# Reading an antibody interface on a pentapeptide repeat protein

The target, a pentapeptide repeat-containing protein from Anaerolineae (possibly one domain of it): MQLTREEIIATIKLAHRNGEVPNLRQADLWWINLNETNLQGIDLSQAYLRRADLSRANLQGTLLTEADLSGANLSGANLRHAELSRADLHEADLRQADLRETDLRGVNLRRAKYNDATLWPANFEPDQMDTIYDSEPGYAFS

The starting antibody Fv: VH: QVQLQQSDAELVKPGASVKISCKASGYIFIVHEMHWVKQKPEQGLEWIGYIFALRDKTKYNEKFKGKATLTADKSSSTAYMQLNSLTSEDSAVYFCKMEDLDYWGQGTTLTVSS VL: DIVMTQSQKFMSTSLGNRVSVTCKASQNVREFLAWFQQKPGQSPKTLIYSASTRESGVPDRFTGSGSGTDFTLTINNVQSEDLAEYFCQQTYTYPYTFGGGTKLEIK

Computed backbone of the complex, before any changes:
Amino acid sequence: MQLTREEIIATIKLAHRNGEVPNLRQADLWWINLNETNLQGIDLSQAYLRRADLSRANLQGTLLTEADLSGANLSGANLRHAELSRADLHEADLRQADLRETDLRGVNLRRAKYNDATLWPANFEPDQMDTIYDSEPGYAFS
Amino acid sequence: QVQLQQSDAELVKPGASVKISCKASGYIFIVHEMHWVKQKPEQGLEWIGYIFALRDKTKYNEKFKGKATLTADKSSSTAYMQLNSLTSEDSAVYFCKMEDLDYWGQGTTLTVSS
Amino acid sequence: DIVMTQSQKFMSTSLGNRVSVTCKASQNVREFLAWFQQKPGQSPKTLIYSASTRESGVPDRFTGSGSGTDFTLTINNVQSEDLAEYFCQQTYTYPYTFGGGTKLEIK
């Protein structure tokens, strides 16, 4: 069952009002538009986010363990402290994304795009991961 | 309204320990980094480290490892910094600060005197 | 550690003048540079983040410029309330480090 943008935002607002971490584990979010959305601290573990638009979203502290983010637009997203272990990011757009302090153990980054503005965790080497360096800016509203 | 309320000034003897608190209100404490900064007169500002309470994750300036311990109580939205083995070099004003938003605590003055 | 250098420890100016506070990083920090104002007896206040973005509520006479290693805080039309110490800080890599500060006096 696929959730809408409005349902997700309502879920987050309700959880935050109750002082809780929103739970969207295994949510069906294929192709969803969540650009520029505040998604801090939510549990998206094992969520289906294939080709979702998460550009410029605030994903600080988000649980994305084993999530399917293949082909997702994460350009300009704040992913600090996100848990991305074993997530599938193949063909994702990570240009301008901030991945400092993330957990990337076991992540699939095949053909994911990055540029000089992408910020990686300490001692992470993206060129060892079959990534694509693309100097053009990622997705942005103008 | 975001507010960071720090504990009162402390006067302690060399070798003691102290625990400084920073109580946060007006925002969701656990999803923001809480930073600690030391200020000595004439020596400026030094970054001590942060705690990210959602994951109980800390990062320290290497200079302060072993000196400072950062903890948090999620239920009371309170960050703590414990300073150990105090010497006169630890006499300073200590601030808590939210990195994501521009809010500083009022500062806690620590005086270590023999 | 990245050393942040503010070469002028003291600056003196008159009301209405333009003053520039400089900050130099020992390594490229891109745009991860903030400027703070601290008035006597007060906590620091953020003026500028990301090298050039003014924090909410900060008067537009404060501007930040530069990237990489050379950064400038410019105060146009200096007012009496601008009597303060000004610090830069890099937030590019740990440990985050501050400049030594520049005290602005108003004649």

The site is made mostly of target loops. At the outset, the heavy chain covers the target's Gln40, Gln60, Gly61 and a largely charged strip of Arg80, His81, Glu83 and Glu101. The light chain shares that strip and extends to Arg100 and Leu119.

All structures and outcomes here come from computational prediction, and real binding could differ. Each candidate is compared with the parent sequence, the best design up to that point. Numbering is sequential along each chain, and residues labelled heavy or light belong to the antibody.

## The heavy-chain loops and CDR-L3

Q: What does heavy V31F do in CDR-H1?

A: It underperforms the parent sequence in silico. Heavy Val31 rests against the target's Gln40, while its backbone hydrogen-bonds to Gln40 and Gln60. With phenylalanine there is no reliable model of the complex. The larger ring may be hard to accommodate in this background, but no contacts are available to confirm that.

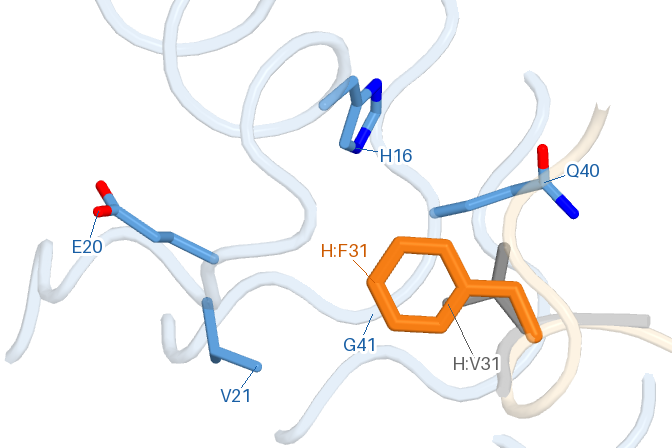
Heavy V31F near the target's His16, Gln40 and Gly41, with the old side chain in gray, the new one in orange and target residues in blue. In every panel, a dashed line is a polar contact in that particular model; the discussion ignores those that don't recur across predictions.

Q: How does heavy V31P/heavy Y50M/light Y94F fare?

A: This candidate also underperforms, and its placement on the target is uncertain. Proline restricts the backbone that heavy Val31 uses for hydrogen bonding. Methionine replaces the heavy Tyr50 ring lying against the target's His81, and phenylalanine lacks the hydroxyl that light Tyr94 offers to Arg80 and Glu101. Any of these could contribute.

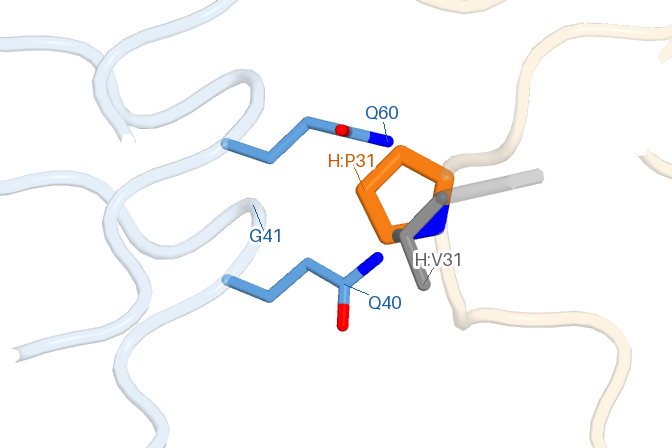
Heavy V31P with the target's Gln40, Gly41 and Gln60.

Q: What comes of heavy L54G/light Y96R, in CDR-H2 and CDR-L3?

A: The pair underperforms in silico, again without a dependable bound structure. Heavy Leu54 covers the target's Gly61, and glycine has no side chain to do so. Light Tyr96 only grazes the target's Arg80, but an arginine there could bring like charges together. The two effects cannot be separated.

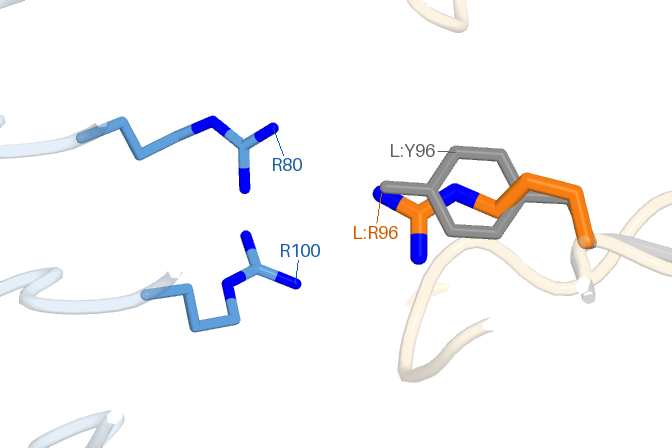
Light Y96R with the target's Arg80 and Arg100.

## CDR-L1 and the heavy-chain contacts

Q: What happens with light F32V in CDR-L1?

A: It outperforms the parent sequence by a wide margin in silico and takes its place. Light Phe32 lies against the target's Leu119, whereas valine only brushes Leu119 and Arg100. Lighter contact does not itself explain the gain. One possibility is that the smaller nonpolar side chain lets the surrounding loops settle more comfortably.

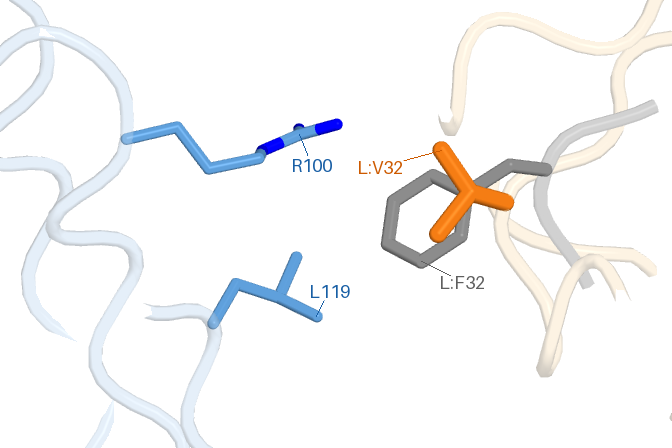
Light F32V with the target's Arg100 and Leu119.

Q: Where does heavy H32T/heavy R55H/light V32D stand?

A: It underperforms. Heavy Thr32 skims the target's Gln40 and Gln60 much as histidine does. Heavy His55 keeps a hydrogen bond to the Gly61 backbone and contacts His81 and Glu83, but loses the salt bridge that the longer, positively charged arginine makes with Glu83. Light Asp32 forms a salt bridge with the target's Arg100. A new charge pair evidently does not guarantee a better design, though no single swap can be blamed.

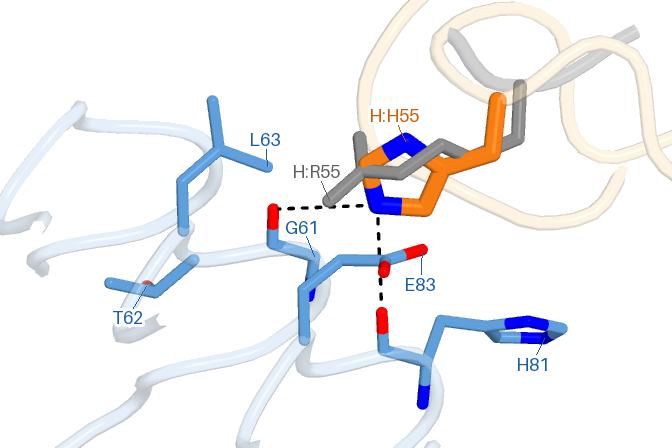
Heavy R55H with the target's Gly61, Leu63, His81 and Glu83.

Q: What is the result of heavy R55V/light Y92E?

A: The candidate underperforms badly in silico, and no trustworthy complex emerges. Valine has neither the reach nor the polar tip with which heavy Arg55 engages the target's Gly61 backbone and Glu83. Glutamate puts a charge where light Tyr92 sits against the nonpolar Leu119. Both are plausible costs.

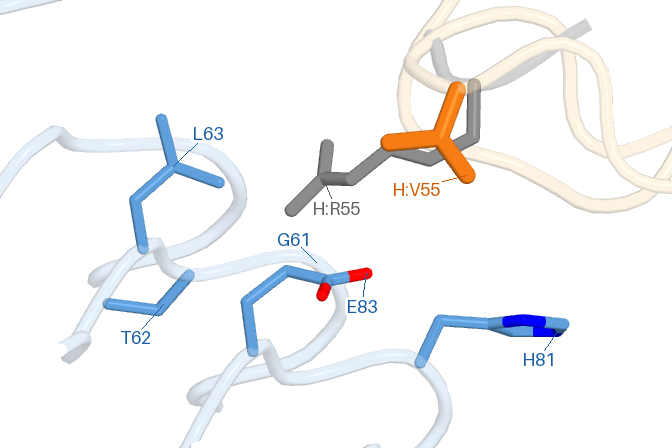
Heavy R55V with the target's Gly61, Leu63, His81 and Glu83.

Q: How does heavy Y27R/heavy H32A/light V32A compare?

A: It underperforms by a large margin, with the binding arrangement unresolved. Heavy Tyr27 leans on His16 in a target helix, and arginine exchanges its ring for a flexible, charged chain. Heavy His32 and light Val32 touch the target only faintly, so the alanines may remove support for their own loops. The contacts cannot single out a cause.

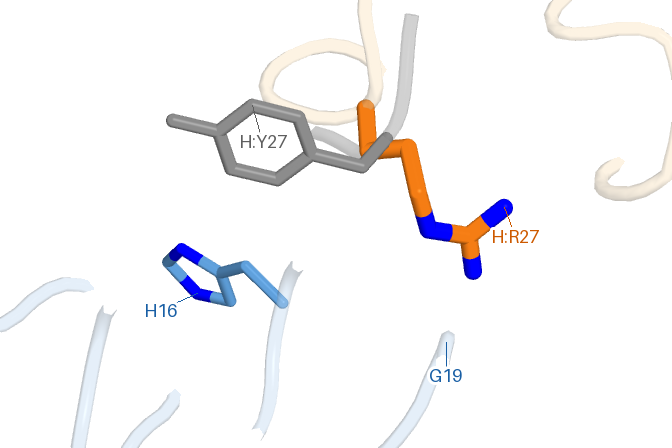
Heavy Y27R with the target's His16 and Gly19.

Q: What does heavy L54M change in CDR-H2?

A: It performs on a par with the parent sequence, which is kept. Methionine covers the target's Gly61 as leucine does and also reaches Gly41, while heavy Arg55 gains packing against Glu83. Glycines leave the backbone exposed, and either nonpolar side chain seems an adequate cover.

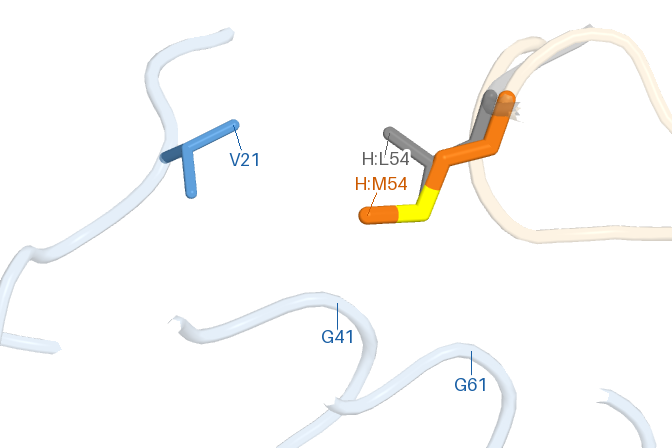
Heavy L54M with the target's Val21, Gly41 and Gly61.

## The Gln40 patch and the third loops

Q: What follows from heavy V31S/heavy D100Q/light T91E?

A: This combination underperforms in silico. Heavy Ser31 makes backbone hydrogen bonds to the target's Gln40 and Gln60 but gives up valine's packing on Gln40. In CDR-H3, heavy Gln100 keeps aspartate's hydrogen bond to Gln60 and adds one to Asn78. Light Glu91 bonds to the target's Arg100 through its backbone, as threonine does, so its charge earns no salt bridge. Lost packing or poorly paired charge may outweigh the added hydrogen bonding.

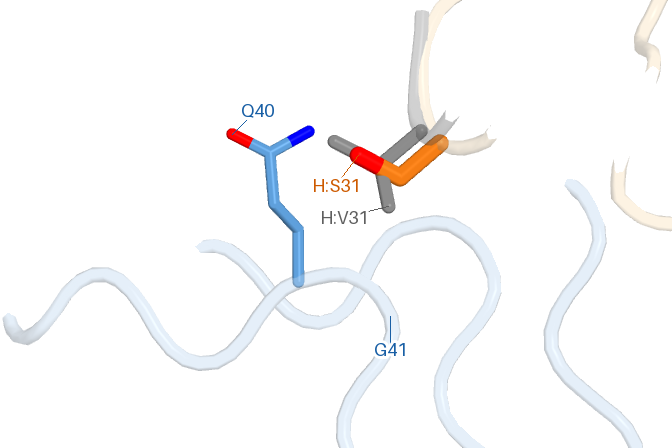
Heavy V31S with the target's Gln40 and Gly41.

Q: And heavy V31L by itself?

A: The computed result is essentially unchanged, so the parent sequence stays. Leucine preserves packing on the target's Gln40 and the backbone hydrogen bond to Gln60, and adds a backbone bond to Gln40. Heavy Arg55 also settles against Gly61. The position appears to tolerate a somewhat larger nonpolar group.

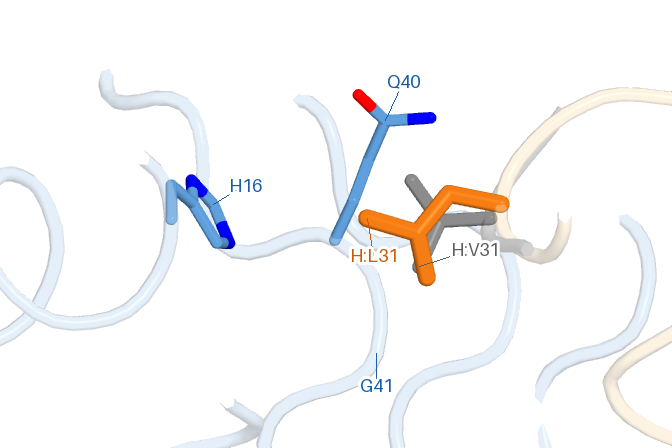
Heavy V31L with the target's His16, Gln40 and Gly41.

Q: How does heavy Y27Q/heavy V31F/light Y94R do?

A: It outperforms in silico and becomes the parent sequence. Heavy Gln27 gives up tyrosine's packing on the target's His16 and just skims the stretch from His16 to Gly19. Heavy Phe31 now spans His16, Gln40 and Gly41, with backbone hydrogen bonds to Gln40 and Gln60. Light Arg94 replaces tyrosine's hydrogen bond and packing at the target's Glu101 with a salt bridge. Heavy Tyr50 gains a hydrogen bond to Glu101, while heavy Lys57 and heavy Arg55 lose their salt bridges to Glu101 and Glu83, respectively.

Broader packing and the new charge pairing may both help, but neither is isolated. Since heavy V31F alone underperforms in the starting antibody, its value probably depends on the residues around it.

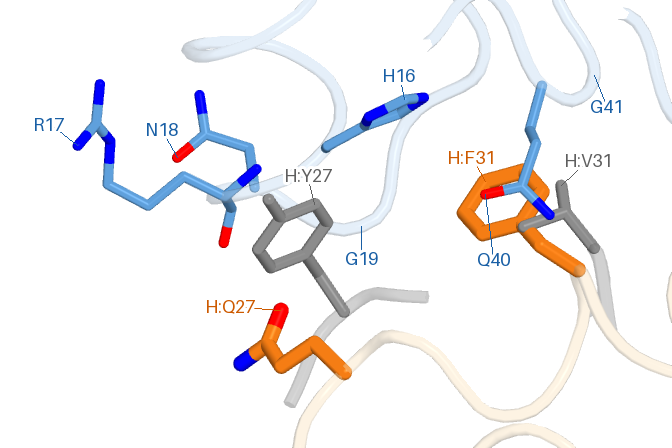
Heavy V31F and heavy Y27Q with the target's His16, Arg17, Asn18, Gly19, Gln40 and Gly41.

## The first loop of each chain

Q: What is the effect of heavy I30T/heavy H32Y?

A: The pair roughly matches the parent sequence and is not carried forward. Heavy position 30 has no persistent target contact with either residue. Heavy Tyr32 packs against and hydrogen-bonds to the target's Gln40, which histidine only grazes. Meanwhile, heavy Asp100 shifts its hydrogen bond from Gln60 to Asn78, and heavy Glu33 comes close to the similarly charged Glu101 of the target. Gains and costs may cancel.

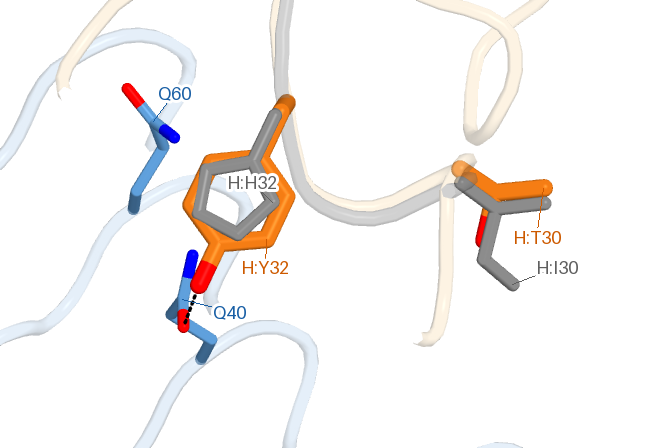
Heavy H32Y and heavy I30T with the target's Gln40 and Gln60.

Q: Does light R30K make a difference in CDR-L1?

A: The candidate is about level in silico, and the parent sequence remains. Lysine hydrogen-bonds to the backbone of the target's Asp116 just as arginine does. Either long, positively charged donor seems able to fill this role.

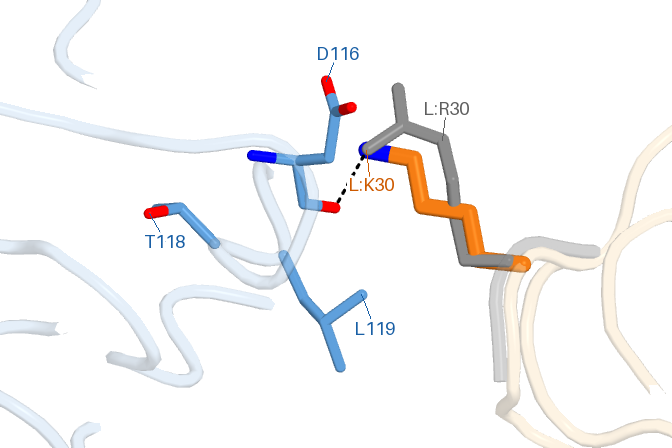
Light R30K with the target's Asp116, Thr118 and Leu119.

Q: What does heavy Q27Y/heavy H32Y produce?

A: It outperforms the parent sequence in silico, and both swaps are kept. Heavy Tyr32 again turns a faint touch into a hydrogen bond with the target's Gln40, and heavy Asp100 loses its bond to Gln60. The restored heavy Tyr27 has no lasting target contact, in place of glutamine's glancing ones. Because H32Y brings no net gain alongside I30T, the Gln40 bond may not be the whole explanation. Tyr27 could help shape the loop, though the contacts do not show this.

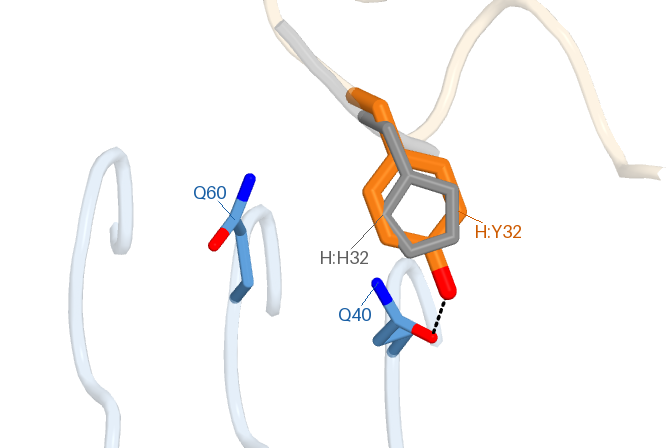
Heavy H32Y with the target's Gln40 and Gln60.

## What the target asks of an antibody

That candidate is the best overall: VH: QVQLQQSDAELVKPGASVKISCKASGYIFIFYEMHWVKQKPEQGLEWIGYIFALRDKTKYNEKFKGKATLTADKSSSTAYMQLNSLTSEDSAVYFCKMEDLDYWGQGTTLTVSS VL: DIVMTQSQKFMSTSLGNRVSVTCKASQNVREVLAWFQQKPGQSPKTLIYSASTRESGVPDRFTGSGSGTDFTLTINNVQSEDLAEYFCQQTYTRPYTFGGGTKLEIK

It differs from the start by heavy V31F/heavy H32Y/light F32V/light Y94R and outperforms it greatly in silico, although confidence in the predicted interface is only moderate.

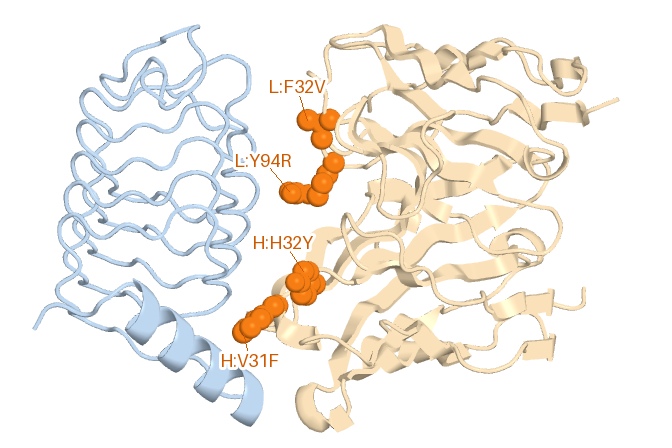
The whole final complex, with the target in pale blue, the antibody in pale orange and side chains that differ from the start as orange spheres.

Around the target's His16, Gln40 and Gln60, the predictions favor nonpolar packing edged with hydrogen bonds. Heavy Ile28 and Phe31 cover His16, heavy Tyr32 bonds to Gln40, and heavy Glu99 and the heavy Phe31 backbone bond to Gln60. The two aromatic swaps succeed only in combination with other changes. Over the target's Gly61, either leucine or methionine serves at heavy position 54.

Along the charged strip, the favored design pairs opposite charges: heavy Glu33 with the target's Arg80, heavy Arg55 with Glu83 (a bridge present again in the final model), and light Arg94 with Glu101. Heavy Tyr50, Phe52 and Lys57 surround the target's His81, and heavy Tyr50 and light Tyr96 hydrogen-bond to Glu101. The light Thr91 backbone holds the target's Arg100.

Beside the target's Leu119, the predictions favor a compact nonpolar valine at light position 32, next to light Tyr92. Phenylalanine at light 32 is the clearest thing to avoid, since replacing it alone gives a large computed gain. More tentatively, because the evidence comes from combined swaps, the predictions disfavor acidic residues at light 32, 91 and 92, arginine at light 96 or heavy 27, proline or serine at heavy 31, and paring down heavy 32, 54 or 55.